Interviewer: The target is the HTH-type transcriptional repressor NicR from Antarctobacter heliothermus: MAAGKNAADSLDAMTLPGLKEVRQSPGYLIRRAHQQATAAYVAELGSGQITGVQFVALVAVAEEGGLSGTVVADRIGYDKMTTSHVLRRLERKALIERRTSLTDRRETLIFATPAGREIVAEVNERLGAVSEKLFRGLDPVEATTLLTILSKMETLARRG

The starting design is a 64-residue minibinder: SGFYLRIILKKVLRDAKEKDDPEKGLKKMEEVWDVADKTKDNEKVFEEEYKEMEKLYEKKKAKQ

Here is the predicted structure of the unmutated complex.
Amino acid sequence: MAAGKNAADSLDAMTLPGLKEVRQSPGYLIRRAHQQATAAYVAELGSGQITGVQFVALVAVAEEGGLSGTVVADRIGYDKMTTSHVLRRLERKALIERRTSLTDRRETLIFATPAGREIVAEVNERLGAVSEKLFRGLDPVEATTLLTILSKMETLARRG
Amino acid sequence: SGFYLRIILKKVLRDAKEKDDPEKGLKKMEEVWDVADKTKDNEKVFEEEYKEMEKLYEKKKAKQ
Repeated sequence: MAAGKNAADSLDAMTLPGLKEVRQSPGYLIRRAHQQATAAYVAELGSGQITGVQFVALVAVAEEGGLSGTVVADRIGYDKMTTSHVLRRLERKALIERRTSLTDRRETLIFATPAGREIVAEVNERLGAVSEKLFRGLDPVEATTLLTILSKMETLARRG
Repeated sequence: SGFYLRIILKKVLRDAKEKDDPEKGLKKMEEVWDVADKTKDNEKVFEEEYKEMEKLYEKKKAKQ
């Protein structure tokens, strides 16, 4: 096969992937798995409560109060703008509150409210059911292998 | 915390109870452990749940 411009011309009609090939790609399959995980979450916890990103942020704030928005963003692995939007939504729902820092009046510190802590507890009680729904049809070895692989991929992504 | 490994192992335990087959349950837990991330939290979870399956095995064996 000739390299360069002539190879590109002769491959256009013969090498285009069909939808079948695209639907078998790792990227497509990961996107479909994410959709299934979202569906399991909604089925157990309702679409009107809080989103998965909102839940992760709420857990971080409930775990340790007095975090700045910047620290929250770092802990949950989202950019500052996304995190700020998420925190604003949680505040609007009265699940968190903000207090002015006693040592730096320009800094706002974030705390979970009693209602926010109750949501965290409720979601935690249902995480087993969410996971069972997500892993339905997988035998235990397959589910564990998936968790191990996903954890490795997350670790590698953080290291760049 | 080993939270998700515990969910998986409790399903193995539940299935073994339903089928009254703790010997197969022990083997399945060992296979799960072979592929699990070997963190300290997961080790503790595995030991606890494996011991629960061993209790079922010994209880069934005593009835024979």

Where do they meet?

Designer: On a mostly helical stretch of the target, from L127 to S151. Every residue we discuss above 100 is the target's, and the rest are the binder's. All structures and outcomes here are computed predictions, untested by experiment.

The binder's first helix lays F3, Y4, I7, I8 and V12 against the site, while R14 forms a salt bridge with target E132. Its second helix contributes V32, V35 and a salt bridge from K28 to target D139. Each step mutates the best design so far, the incumbent, and is compared with it.

Interviewer: The first step makes I to V at position 7, E to R at 31 and D to L at 37. I7 rests on target G128 and S131, E31 grazes V141, and D37, in a loop, grazes T148. Is this harmful or helpful?

Designer: Helpful, the predictions suggest, so all three enter the incumbent. V7 meets G128 and E132, R31 lies against V141, and L37 makes a backbone hydrogen bond to T148. F3 also gains G128. Removing acidic groups near target D139 may help, but no single mutation can be credited.

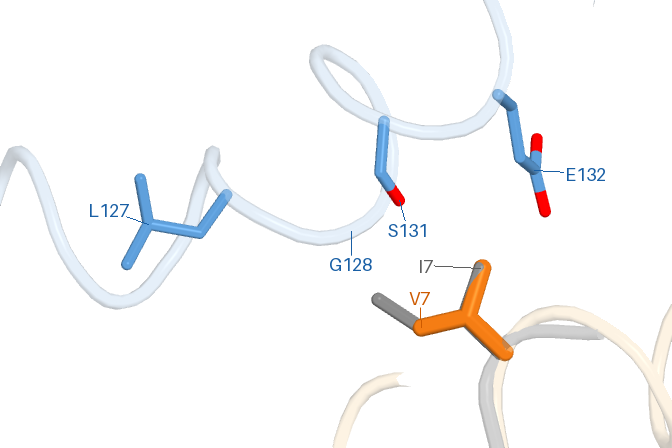
I to V at position 7, with the old side chain gray, the new one orange, and target L127, G128, S131 and E132 blue. The close-ups each come from a single predicted structure, whose polar contacts are dashed; the text counts only contacts that most of the models share.

Interviewer: Next come I to L at position 8 and V to A at 12. I8 sits among target F135, P140, A143 and T144, and V12 touches P140. What does that do to affinity?

Designer: It sharply reduces predicted affinity, and the pair is dropped. No reliable binding pose emerges. Reshaping one side chain while shortening the other may loosen the hydrophobic cover over P140.

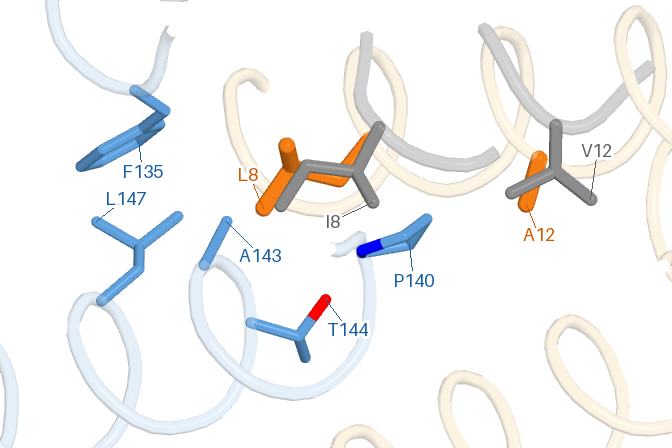
I to L at position 8 and V to A at 12, with target F135, P140, A143 and T144.

Interviewer: V7 contacts target G128 and E132. V35 contacts V141 and T144, with a backbone hydrogen bond to T148. What happens with V to T at position 7 and V to Y at 35?

Designer: Modelled binding gets weaker, and both valines stay. The pose is uncertain, so I can only infer that threonine is too polar, tyrosine too bulky, or both.

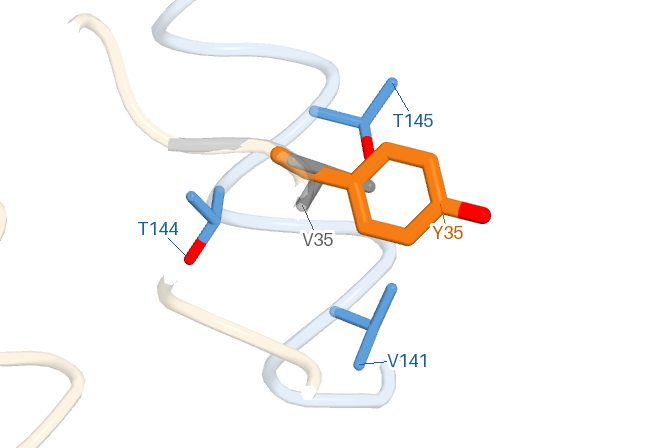
V to Y at position 35, with target V141, T144 and T145.

Interviewer: V32 sits against target P140, V141 and T144. Would V to I at position 32 make the binder better?

Designer: Probably not; predicted binding looks unchanged, so valine remains. Isoleucine reaches the same residues, and its extra carbon seems to fit without adding anything.

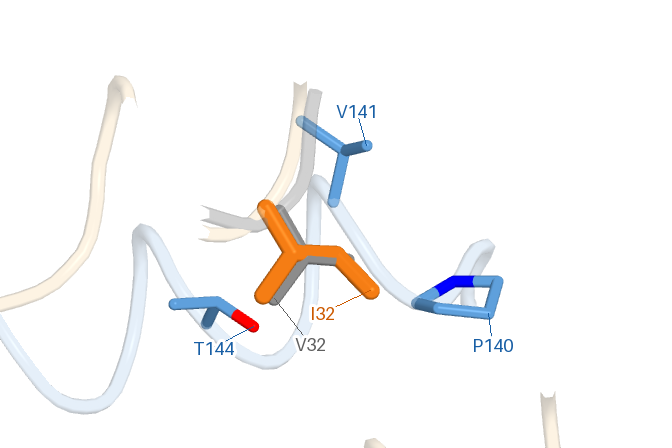
V to I at position 32, with target P140, V141 and T144.

Interviewer: Characterise the outcome of I to A at position 8 and L to P at 37. I8 nestles between target F135, P140, A143 and T144, and L37 has its backbone bond to T148.

Designer: Impaired binding is predicted, and neither is kept. A8 only brushes P140 and T144, while P37 touches T148 without the bond. V7 loses E132, although Y4 gains L147 and K11 gains P140. Either the gap left by alanine or proline's constrained backbone could be responsible.

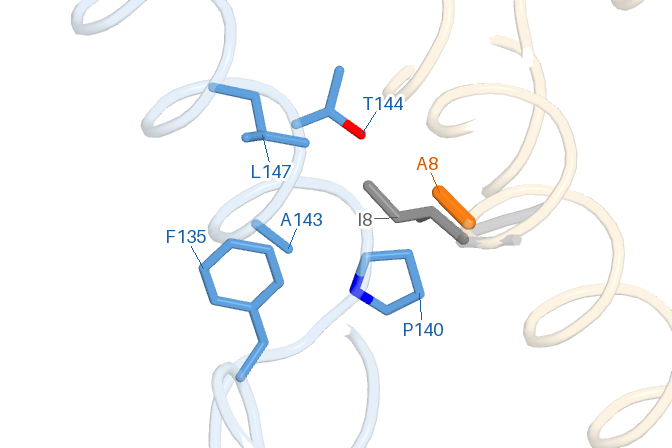
I to A at position 8, with target F135, P140, A143 and T144.

Interviewer: In the incumbent, Y4 leans on target S131, and V35 on V141 and T144. Predict the consequence of Y to T at position 4 with V to S at 35.

Designer: Weaker engagement is expected, so the incumbent stands. T4 reaches F135 and L147. S35 keeps T144 and the backbone bond to T148 and adds a hydrogen bond to T145, but loses V141, while V7 loses E132. A new hydrogen bond may not repay lost nonpolar contact, since it competes with water.

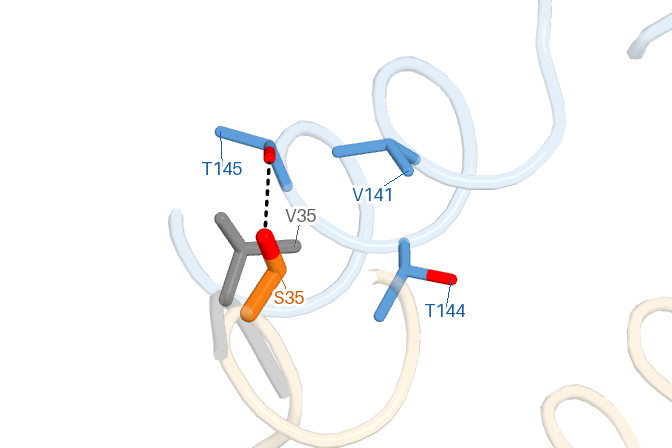
V to S at position 35, with target V141, T144 and T145.

Interviewer: Is Y to K at position 4, replacing the ring on target S131, harmful or helpful?

Designer: Harmful, by prediction, so it is discarded. There is no dependable pose to inspect, but a charge may be unwelcome near the target's hydrophobic L127 and L147.

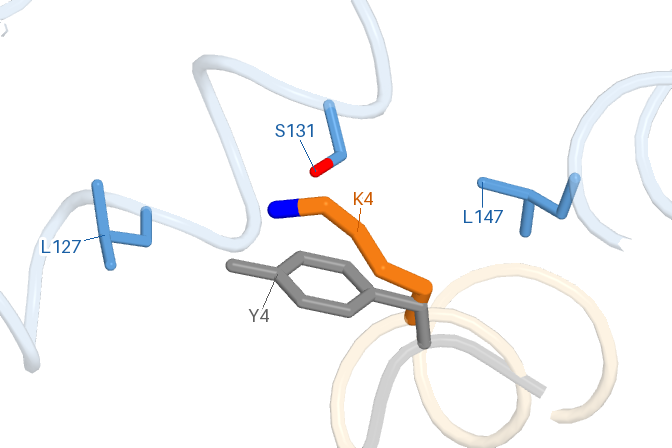
Y to K at position 4, with target L127, S131 and L147.

Interviewer: L37 has a backbone bond to target T148. What does L to A at position 37 do to affinity?

Designer: It leaves computed affinity about the same, and leucine stays. A37 only skims T148, while Y4 picks up L147. The leucine side chain seems dispensable.

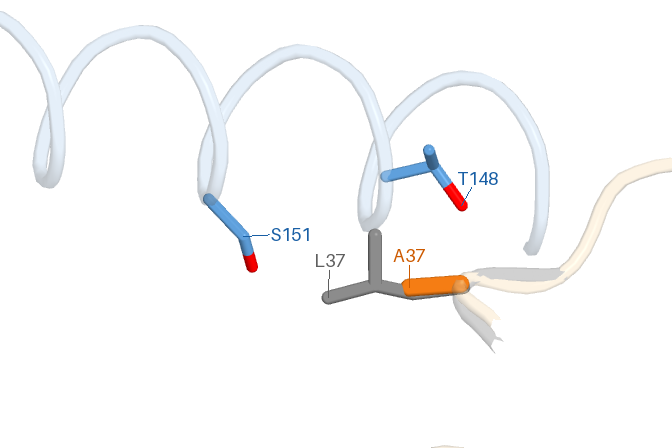
L to A at position 37, with target T148 and S151.

Interviewer: Back to Y4, against target S131. What happens if we go with Y to Q at position 4?

Designer: Nothing really; modelled binding is roughly unchanged, and the incumbent holds. Q4 hydrogen-bonds to S131 and touches L147, which may make up for the missing ring without introducing a charge.

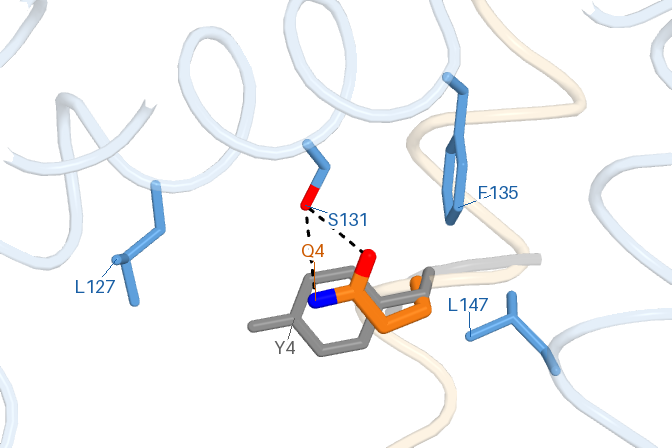
Y to Q at position 4, with target L127, S131, F135 and L147.

Interviewer: F3 covers target L127 and G128, and I8 meets F135, P140, A143 and T144. Would F to I at position 3 with I to L at 8 make the binder better?

Designer: Probably not; the prediction is level, and neither is adopted. I3 just grazes G128, L8 loses F135 and V35 loses V141, but Y4 gains L127 and K11 gains P140. Since leucine is tolerated here, its earlier failure may reflect the accompanying alanine at 12, or that particular combination.

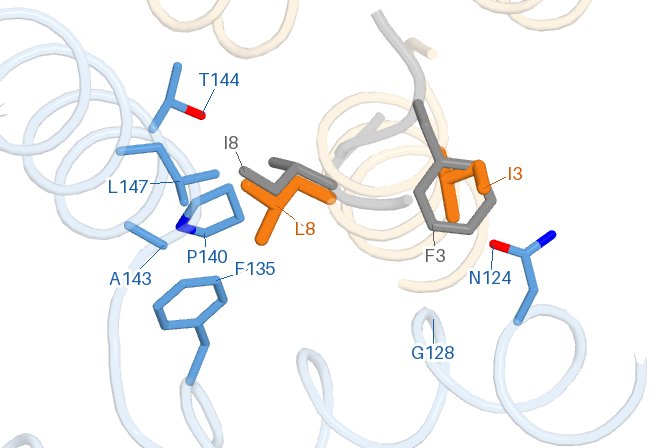
I to L at position 8 and F to I at 3, with target G128, F135, P140, A143 and T144.

Interviewer: E54, on the binder's third helix, has no lasting contact with the target. Characterise the outcome of E to K at position 54.

Designer: Greatly improved binding is predicted, and K54 joins the incumbent. It has no lasting contact either, so contacts don't explain the gain. Charge reversal might affect long-range electrostatics or the binder's own fold.

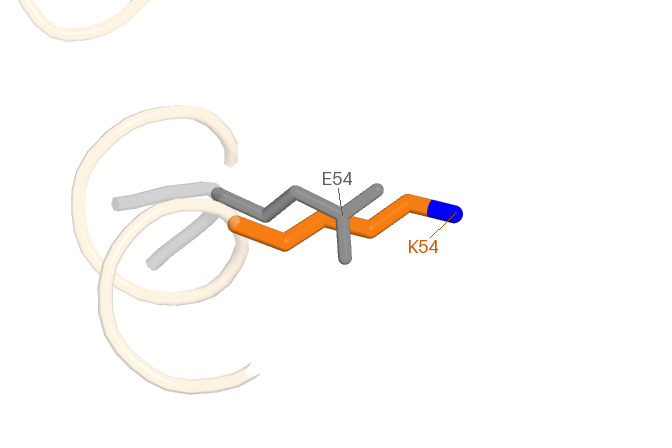
E to K at position 54, with no target residue close enough to draw.

Interviewer: R31 lies against target V141. Predict the consequence of R to V at position 31.

Designer: Probably weaker engagement in the model, so arginine stays. V31 still touches V141, so the cause may lie elsewhere, perhaps in the lost positive charge or valine's lower preference for helices.

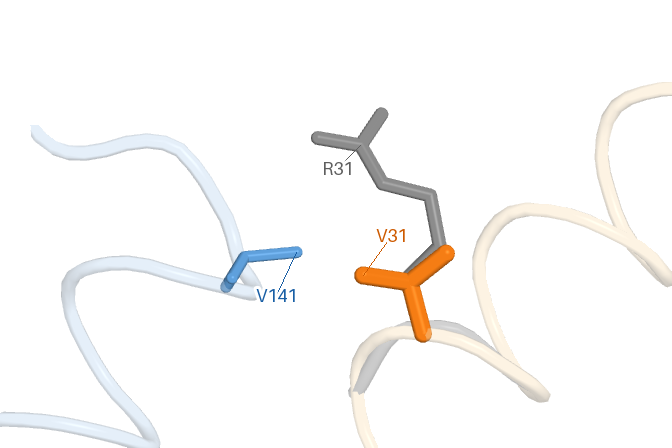
R to V at position 31, with target V141.

Interviewer: Now V to N at position 35 and A to T at 36. V35 rests on target V141 and T144, while A36, in the loop, brushes T144 and T148. Harmful or helpful?

Designer: Very harmful, according to the prediction, and both are rejected. N35 hydrogen-bonds to T145 and keeps its backbone bond to T148, but gives up V141 and T144. T36 makes only the same light contacts, and L37 loses its bond to T148. As with serine, polarity at 35 may be a poor trade, though neither mutation comes alone.

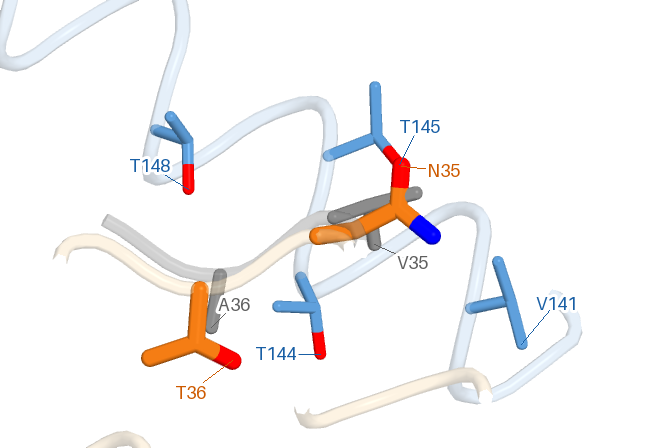
V to N at position 35 and A to T at 36, with target V141, T144, T145 and T148.

Interviewer: F3 lies over target L127 and G128. What does F to Y at position 3 do to affinity?

Designer: It leaves predicted affinity alone, so tyrosine isn't taken up. Y3 keeps those contacts and hydrogen-bonds to the backbone of G128, perhaps merely replacing a bond to water.

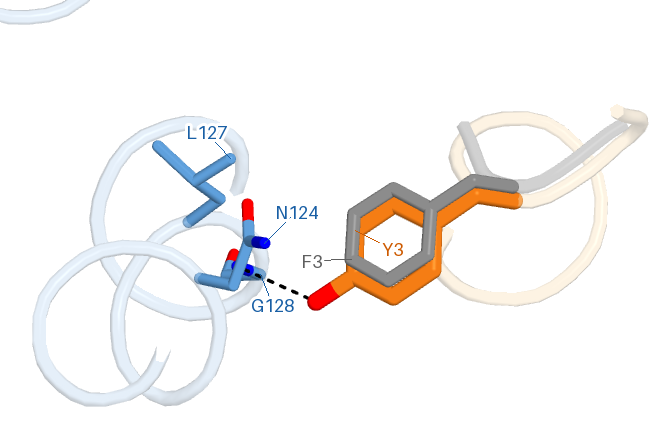
F to Y at position 3, with target N124, L127 and G128.

Interviewer: L5, in the first helix, hardly reaches target T144. What happens with L to K at position 5?

Designer: Computed binding gets much weaker, and leucine is retained. K5 grazes L147 and T148. F3 loses L127, V35 loses T144, and the bridge from K28 to D139 breaks, though Y4 gains L127 and both A36 and L37 gain T144. Such scattered changes suggest that L5 helps hold the binder's helices in position.

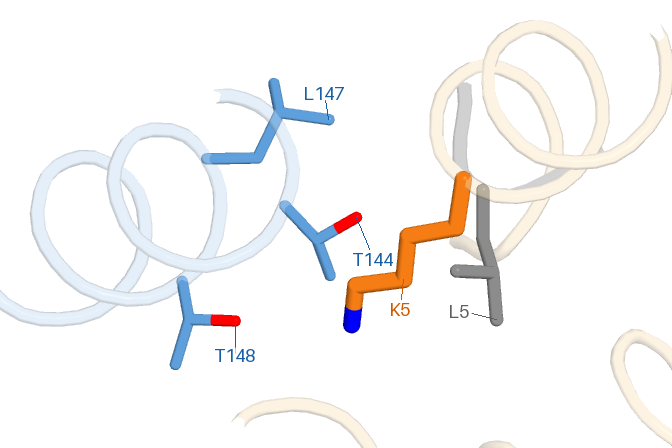
L to K at position 5, with target T144, L147 and T148.

Interviewer: F3 touches target L127 and G128, and Y4 touches S131. Would F to L at position 3 with Y to F at 4 make the binder better?

Designer: Probably, yes; predicted binding improves, and both enter the incumbent. L3 keeps L127 but releases G128, while F4 keeps S131 and adds L127. Nonpolar neighbours may enclose that target leucine better, although their contributions can't be separated.

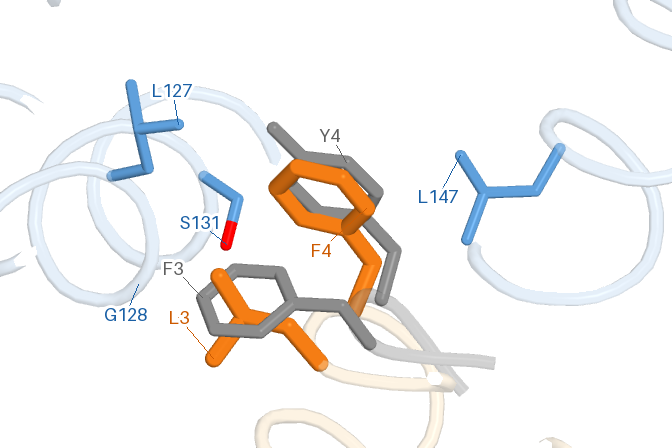
Y to F at position 4 and F to L at 3, with target L127, G128, S131 and L147.

Interviewer: Characterise the outcome of L to Q at position 37, the loop residue with a backbone bond to target T148.

Designer: Essentially unchanged binding in the model, so L37 remains. Q37 rests against T148 and hydrogen-bonds to S151 instead, apparently an even exchange.

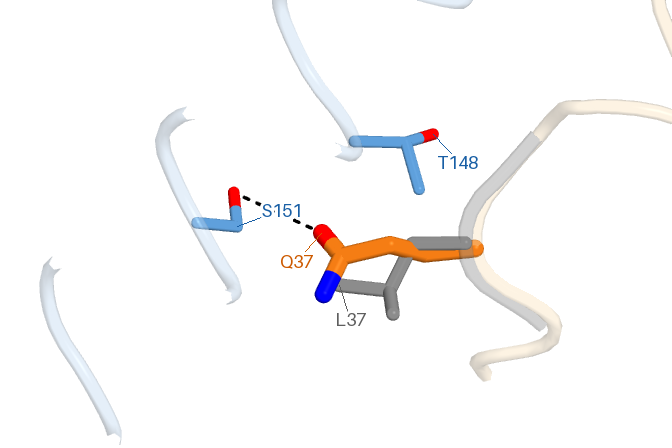
L to Q at position 37, with target T148 and S151.

Interviewer: K28 pairs with target D139, and R31 contacts V141. Predict the consequence of K to P at position 28 and R to E at 31.

Designer: Far weaker engagement is expected, and the incumbent stays. No trustworthy pose results. Proline cannot form the salt bridge and may disrupt the second helix, while glutamate could repel D139.

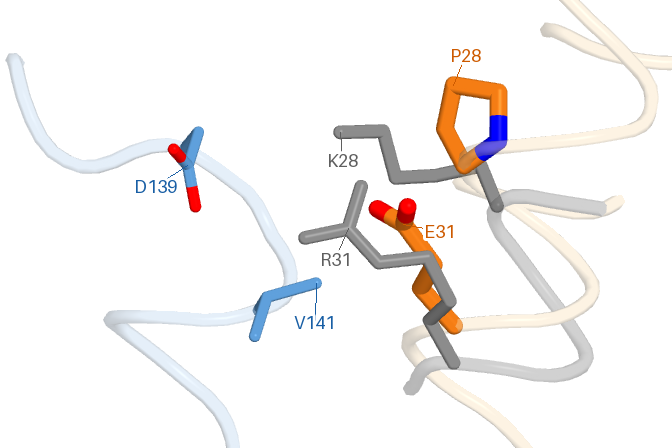
K to P at position 28 and R to E at 31, with target D139 and V141.

Interviewer: V32 spans target P140, V141 and T144. Is V to A at position 32 harmful or helpful?

Designer: Harmful, as modelled, so valine is kept. A32 retains only P140. K28 trades its salt bridge for contact with P140, and F4 gains L147. Alanine seems too small for a space that valine or isoleucine fills.

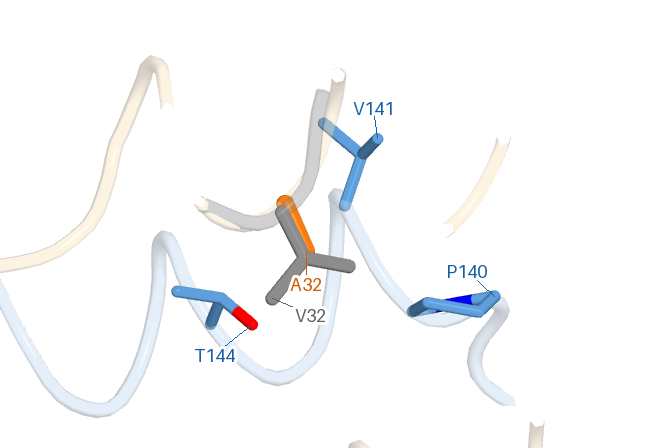
V to A at position 32, with target P140, V141 and T144.

Interviewer: Which design comes out best overall?

Designer: The one carrying L3, F4, V7, R31, L37 and K54, which is predicted to bind far better than the start: SGLFLRVILKKVLRDAKEKDDPEKGLKKMERVWDVALKTKDNEKVFEEEYKEMKKLYEKKKAKQ

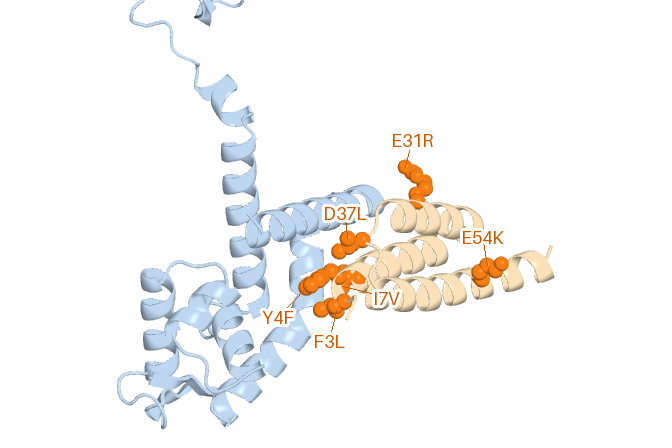
The final complex, with the target pale blue, the binder pale orange and side chains that differ from the start as orange spheres.

Interviewer: What does this target want from a binder?

Designer: The predictions favor a nonpolar face flanked by positive charges. Binder I8, V12, V32 and V35 cover the target patch around P140, V141 and T144, where medium-sized aliphatic side chains seem to suit. L3 and F4 together cover target L127, and V7 lies over G128. At the edges, R14 pairs with target E132 and K28 with D139, although R14 is never varied. Arginine is preferred to valine at 31, and lysine strongly to glutamate at 54, away from the interface. Position 37 accepts leucine, alanine or glutamine.

They argue against lysine at 4 or 5 and alanine at 32. With less certainty, because those mutations come in pairs, they also discourage shrinking 8 or 12, polar or bulky residues at 35, and proline at 28 with glutamate at 31. New side-chain hydrogen bonds bring no predicted gain in these steps, so preserving the nonpolar fit comes first.